# Mutating a nanobody against a YlxR family protein

The target is a YlxR family protein from Anaerolineae: MSGPTKRSRRPKHVPQRTCVVCREKTDKRQLTRIVYNDDVGVVVDPTGKLHGRGAYLCRKPTCWQKMAQGTVLDHALRTAIPPETKAELLHHYQTRLAIQPESVTGG

The starting nanobody, numbered sequentially: QVQLVESGGGLVQAGDSLRLACAASGITLSTYAMGWFRQAPGKEREYIARIRSLSGSTYYADSVKGRYTISRDNAKNTAYLQMNSLKPEDTANYYCAATTGLGILLYEEDYDYWGQGTQVTVSS

All structures and outcomes here come from computational prediction, not from experimental measurement.

1. How does the nanobody fare with Arg52→Leu/Thr100→Asp/Leu102→Pro? Predicted binding is much weaker than for the starting design, the current lead. In that design, Arg52 forms a salt bridge with target Glu88, Thr100 hydrogen-bonds to target Thr95, and Leu102 pairs backbones with target Val44. Proline may disturb that pairing, but the mutant has no reliable placement to confirm it.

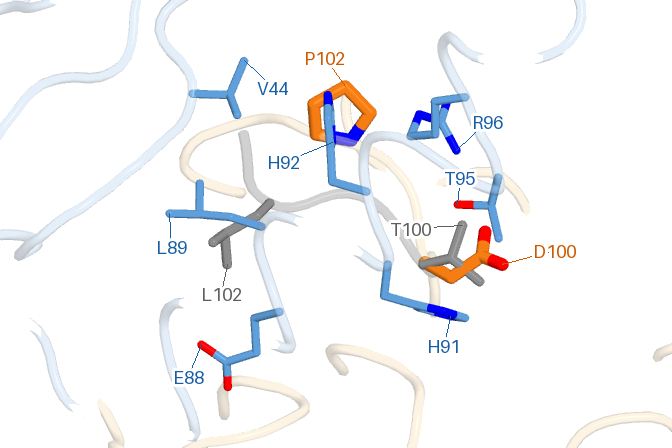
Leu102→Pro/Thr100→Asp overlaid on the earlier pose near target Val44, Glu88 and Thr95, with old side chains gray, new ones orange and target residues blue. Dashes in these pictures mark polar contacts in a single prediction; the discussion ignores those that don't recur across predictions.

2. What does Thr31→Arg/Arg52→Ala/Leu102→Ile do? It is predicted to be very damaging. In the current lead, Thr31 of CDR1 rests against target His91, and Leu102 of CDR3 nestles among target Glu88, Leu89 and His92. Isoleucine branches nearer the backbone and might fit poorly, though the new contacts are unknown.

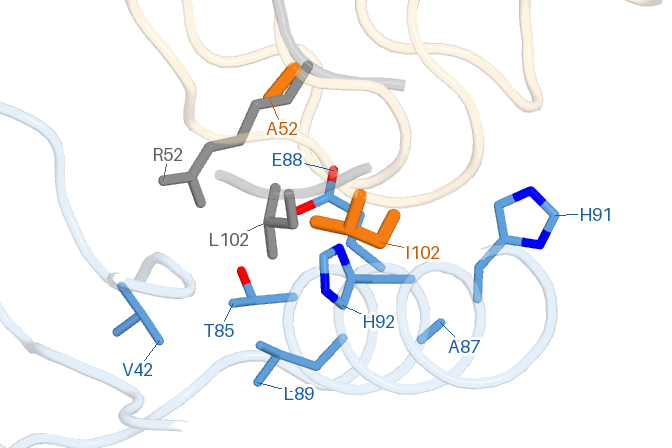
Leu102→Ile/Arg52→Ala overlaid on the earlier pose beside target Val42, Glu88, Leu89 and His92.

3. What follows from Arg52→Tyr/Tyr59→Ile/Leu102→Gln/Asp112→Val? The mutant is predicted to bind far worse, with no dependable pose. It makes position 102 polar, replaces the ring lying against target Asp39, and removes the charge that pairs with target Arg96. No individual mutation can be blamed.

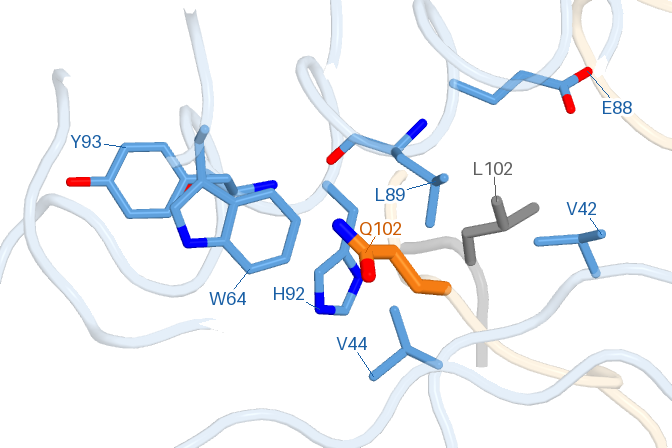
Leu102→Gln superimposed on the earlier pose among target Val44, Leu89 and His92.

4. How does Arg52→Ile/Leu54→Pro/Thr100→Ser compare with the current lead? Predicted binding is far weaker. Leu54 of CDR2 normally touches target Ala87 and Glu88 and hydrogen-bonds to the latter through its backbone. Proline lacks an amide hydrogen and could break this bond, although the mutant's geometry is uncertain.

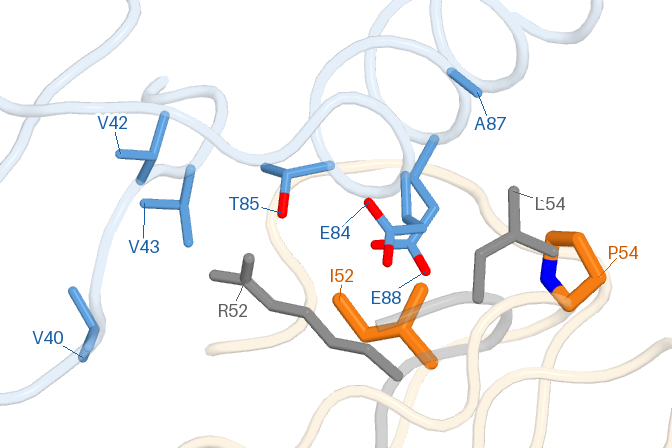
Arg52→Ile/Leu54→Pro near target Val40, Val42, Ala87 and Glu88.

5. What is the effect of Ser53→Asp/Asp112→Thr? The pair is predicted to be highly damaging, and no clear binding mode emerges. Ser53 only grazes target Glu88, but an aspartate there could repel it. Threonine also cannot keep Asp112's salt bridge to target Arg96.

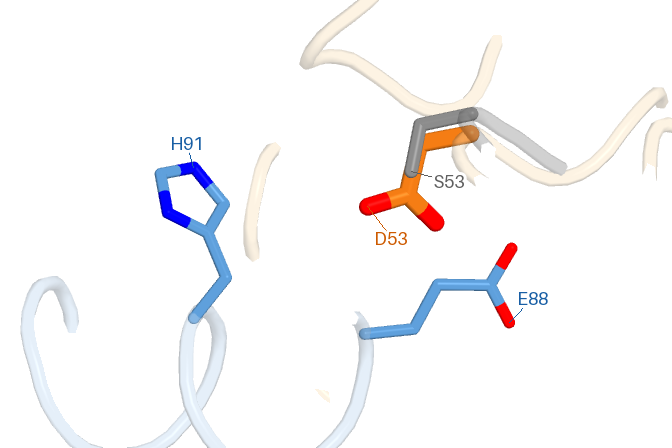
Ser53→Asp overlaid on the earlier pose beside target Glu88 and His91.

6. Does Thr31→Pro/Leu54→Tyr/Asp112→Gln help or hurt? It is predicted to bind much worse. Proline may distort the backbone that hydrogen-bonds to target His91, and glutamine removes the charge facing target Arg96. Without a trustworthy pose, little can be said about the ring at position 54.

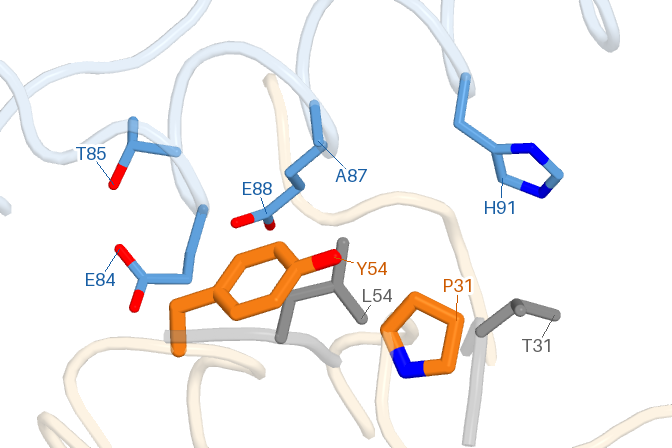
Leu54→Tyr/Thr31→Pro with target Ala87, Glu88 and His91.

7. What happens with Arg52→Met/Asp112→Ser? Predicted binding weakens sharply, and the pose is unresolved. These neutral side chains cannot form the salt bridges to target Glu88 and Arg96, nor can methionine copy arginine's hydrogen bonds to the backbone of target Val40 and Val42. These losses probably go uncompensated.

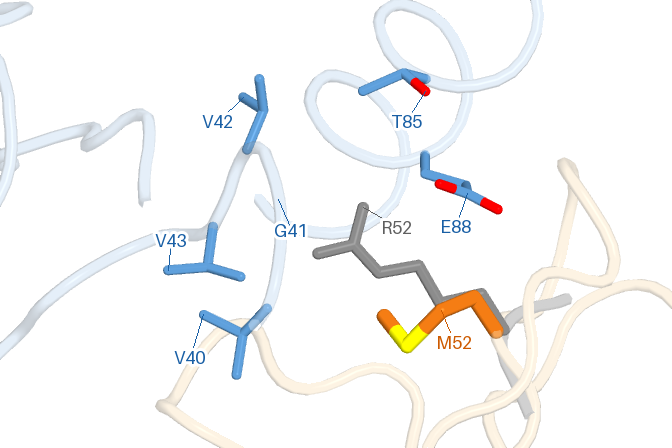
Arg52→Met set on the earlier pose near target Val40, Val42 and Glu88.

8. How does Tyr59→Pro/Thr99→Phe perform? It is predicted to bind far worse. In the current lead, Tyr59 lies against target Asp39, while Thr99 just brushes target Arg96. Backbone strain or added bulk could be responsible, but the modelled complex is too uncertain to tell.

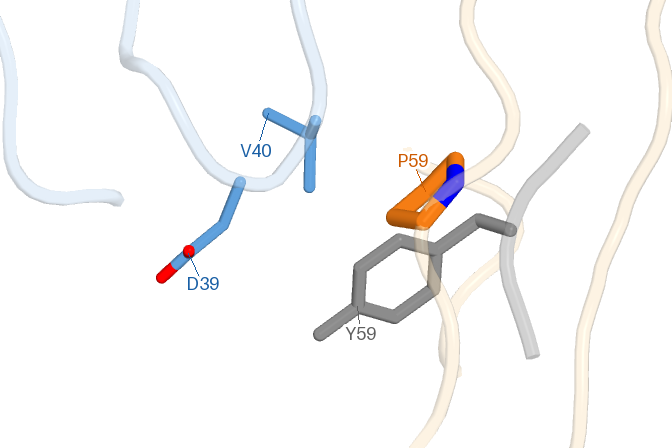
Tyr59→Pro beside target Asp39 and Val40.

9. What comes of Thr31→His/Ser55→Arg/Thr100→Leu/Ile104→Trp? Predicted binding is much weaker, with no settled placement. Ser55 and Thr100 lose the hydroxyls that bond to target Glu88 and Thr95, and a large ring replaces Ile104 beside target Leu50. Every side chain grows, so crowding is plausible.

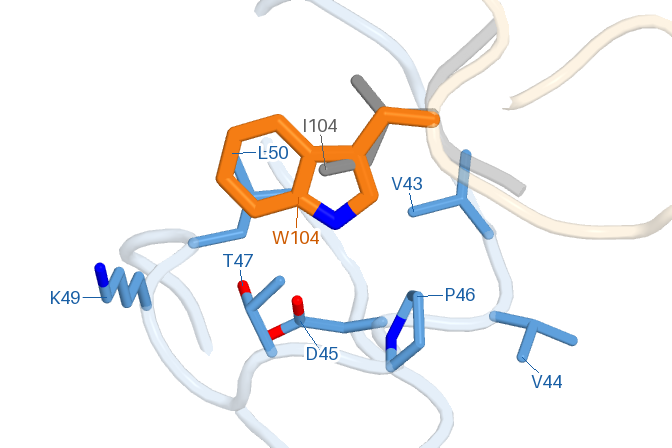
Ile104→Trp overlaid on the earlier pose near target Val43, Pro46 and Leu50.

10. What does Gly103→Ala/Ile104→Ser do? This mutant is predicted to bind better and becomes the current lead. Where glycine only skims target Val43 and Val44, alanine's methyl group reaches target Pro46. Position 104 shifts from target Leu50 to Val40, which the nanobody's Leu106 now also contacts. CDR3 appears to sit more snugly on this nonpolar patch, though neither mutation is tested alone.

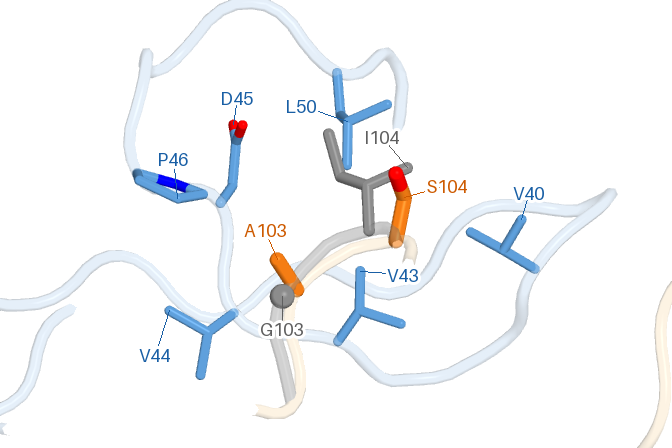
Ile104→Ser/Gly103→Ala with target Val40, Pro46 and Leu50.

11. How does Leu54→Phe/Ser104→Pro/Glu109→Arg fare? Predicted binding is stronger, and all three mutations pass into the current lead. Phe54 keeps leucine's contacts and extends along the target helix to Glu84 and His91. Pro104 holds on to target Val40 and recovers Leu50. This broader packing is the likely explanation, since Arg109, like the glutamate before it, makes no lasting target contact.

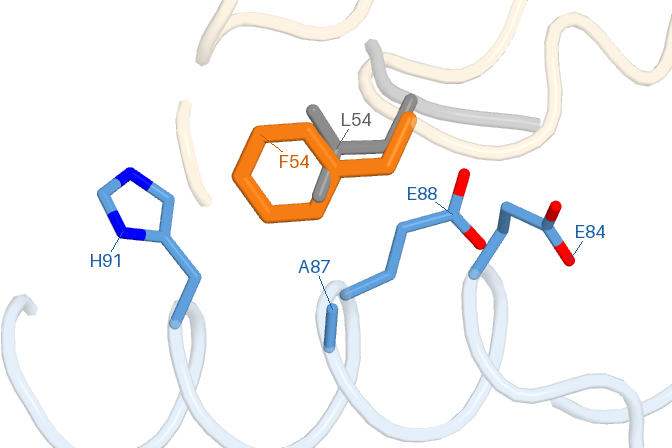
Leu54→Phe against target Glu84, Ala87, Glu88 and His91.

12. What is the result of Ser55→Asp/Leu102→Val? It is predicted to be severely damaging, leaving no credible pose. Aspartate puts a negative charge where serine hydrogen-bonds to target Glu88, and valine may fall short of target Leu89. Either could contribute.

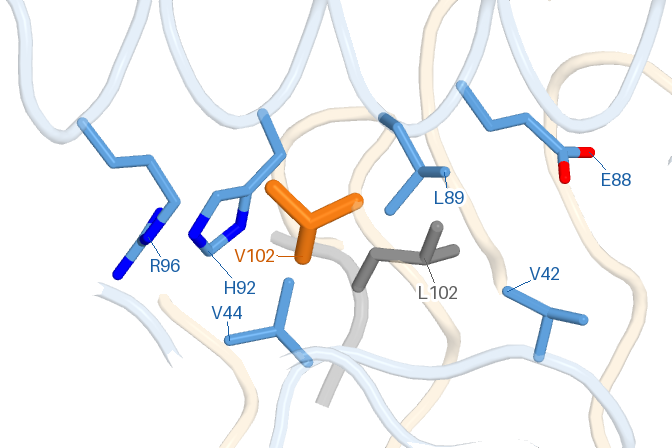
Leu102→Val superimposed on the earlier pose among target Val44, Glu88, Leu89 and His92.

13. What about Ser55→Asp/Tyr59→His/Gly101→Pro? The mutant is predicted to bind much worse. Its contacts cannot be assigned, but repulsion from target Glu88 is again possible. Histidine offers target Asp39 and Val40 a smaller ring, and proline may bend CDR3 where glycine passes target His92 and Arg96.

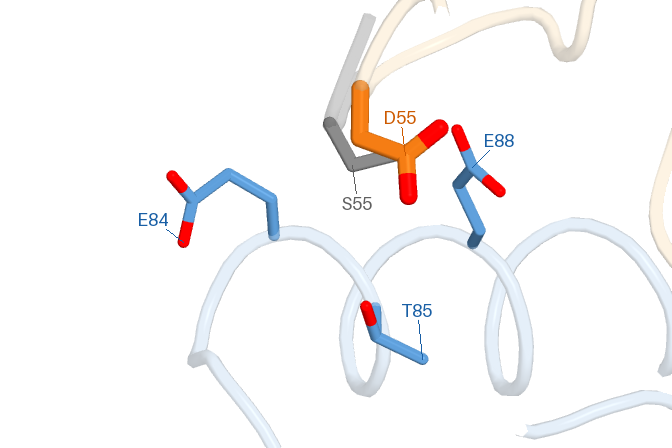
Ser55→Asp near target Glu84, Thr85 and Glu88.

14. Where does Thr31→Gln/Phe54→Lys/Ser55→Tyr/Thr100→Trp leave the design? Predicted binding is far weaker. All four positions face the target helix running through Glu88, His91 and Thr95. Losing the Phe54 ring while enlarging three small residues may spoil the fit, though no reliable structure shows how.

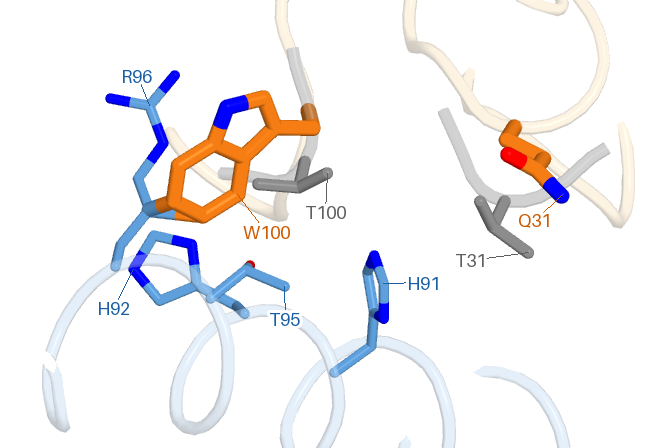
Thr100→Trp/Thr31→Gln with target His91, His92, Thr95 and Arg96.

15. What changes with Thr31→Leu/Ser55→Gln/Leu102→Ser? It is predicted to bind worse. Ser102 keeps the backbone pairing with target Val44 and hydrogen-bonds to Glu88, but gives up target Leu89. Gln55 bonds to target Thr85 and Glu88, while Leu31 scarcely reaches target His91. Elsewhere, Arg50's hydrogen bond and Leu106's packing with target Val40 disappear, as does Phe54's backbone bond to target Glu88. The new polar contacts apparently do not repay these losses.

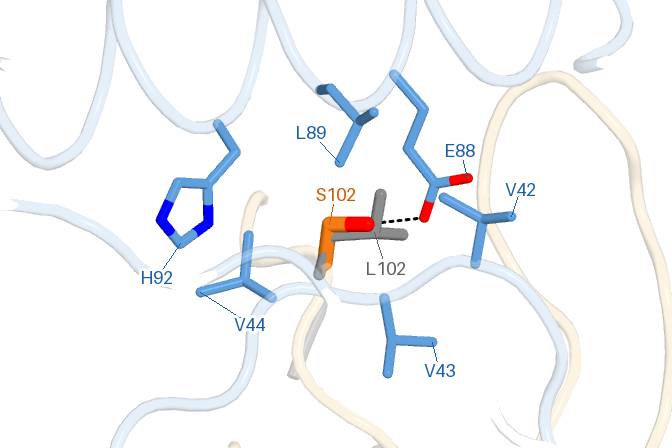
Leu102→Ser among target Val44, Glu88, Leu89 and His92.

16. How does Arg52→Phe/Ser53→Gly/Pro104→Lys turn out? It is predicted to be very damaging, and its placement is unclear. Phenylalanine cannot form a salt bridge with target Glu88, and glycine may loosen the backbone at position 53, which now bonds to that glutamate. Lysine brings charge to where proline meets the target's nonpolar Val40 and Leu50.

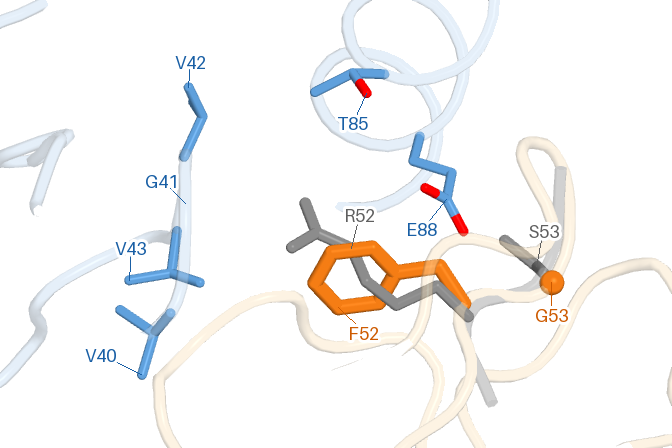
Arg52→Phe/Ser53→Gly near target Val40, Val42 and Glu88.

17. What is the effect of Arg52→Tyr/Ala103→Tyr/Leu106→Gln/Asp110→Glu? The set is predicted to be advantageous and joins the current lead. Tyr103 keeps alanine's contact with target Pro46, adds target Val44, His92 and Arg96, and hydrogen-bonds to that arginine. Tyr52 rests on target Glu88 without arginine's salt bridge or hydrogen bonds, so those are dispensable here. Tyr59 gains a hydrogen bond to target Asp39, Leu102 loses its packing against target His92, Gln106 nearly leaves target Val40, and position 110 still has no stable contact. Tyr103 plausibly outweighs the losses, but no mutant isolates it.

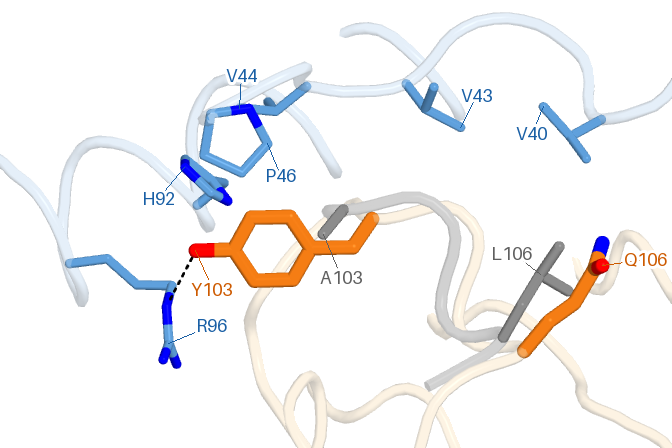
Ala103→Tyr/Leu106→Gln with target Val40, Val44, Pro46, His92 and Arg96.

18. How does Tyr103→Lys/Gln106→His compare? Predicted binding is much weaker, with no convincing pose. Lysine removes the broad ring and puts a positive charge near target Arg96. That seems the likelier cause, because Gln106 has only glancing contact with target Val40.

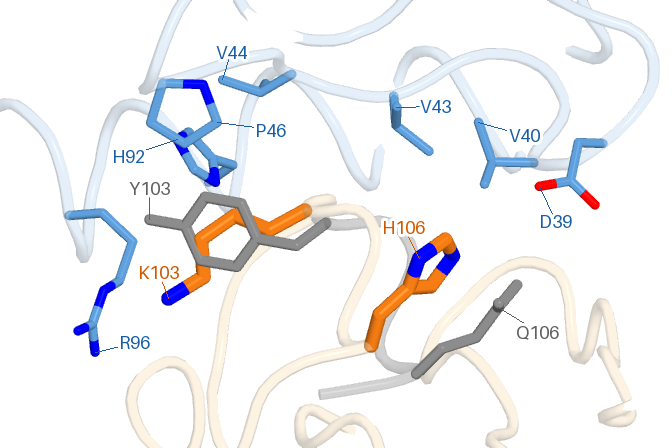
Tyr103→Lys/Gln106→His near target Val40, Pro46, His92 and Arg96.

19. What does Tyr52→Met/Ser55→Ile/Tyr59→Ser/Pro104→Gly do? It is predicted to bind far worse and cannot be placed reliably. The mutations strip away rings and hydroxyls that meet target Glu88 and Asp39, along with the proline lying against target Val40, Val43 and Leu50. Lost packing and a floppier CDR3 may both matter.

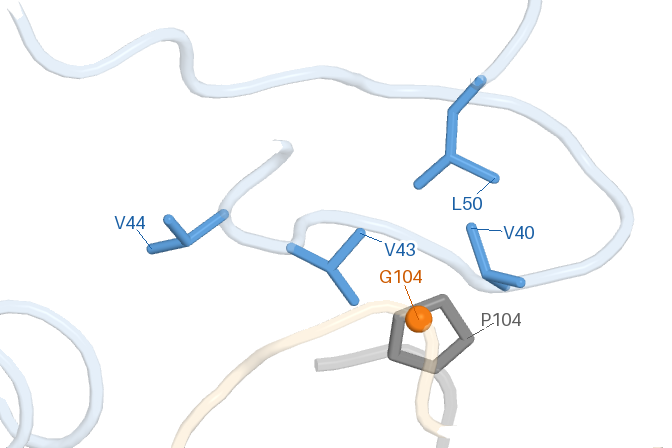
Pro104→Gly beside target Val40, Val43, Val44 and Leu50.

The best design is mutant 17, which is predicted to bind far better than the starting nanobody and has a confidently modelled interface. It carries Arg52→Tyr/Leu54→Phe/Gly103→Tyr/Ile104→Pro/Leu106→Gln/Glu109→Arg/Asp110→Glu.

Its sequence: QVQLVESGGGLVQAGDSLRLACAASGITLSTYAMGWFRQAPGKEREYIARIYSFSGSTYYADSVKGRYTISRDNAKNTAYLQMNSLKPEDTANYYCAATTGLYPLQYEREYDYWGQGTQVTVSS

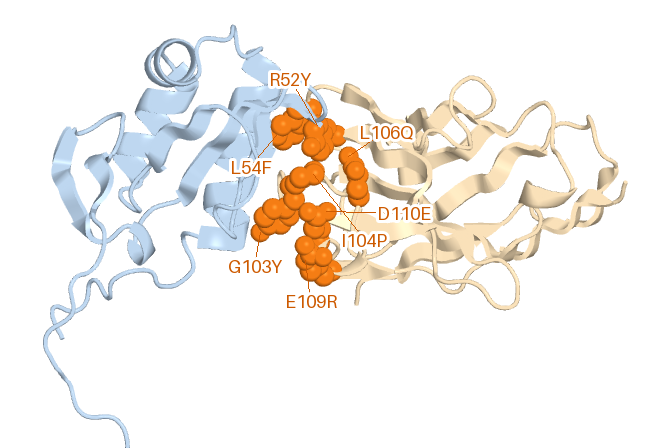
The final complex, with the target pale blue, the nanobody pale orange and side chains that differ from the start as orange spheres.

The predictions favor a binder that covers both the target's helix from Glu84 to Arg96 and its largely nonpolar patch from Val40 to Leu50. In CDR2, that means aromatic residues at 52 and 54 against target Glu88, serine at 55, backbone hydrogen bonds to that glutamate from 53 to 55, and tyrosine at 59 beside target Asp39. In CDR3, they favor leucine at 102, pairing backbones with target Val44 and reaching Leu89, tyrosine at 103 spanning patch and helix, and proline at 104. The small polar Thr31, Thr99 and Thr100 and the acidic Asp112 complement target His91, Thr95 and Arg96.

The predictions disfavor acidic residues facing target Glu88, lysine at 103 or 104, bulkier residues at 31, 55 or 100, replacement of Leu102 or Asp112, and proline at 31, 54, 59, 101 or 102. Because every mutant combines several mutations, each of these preferences remains an inference.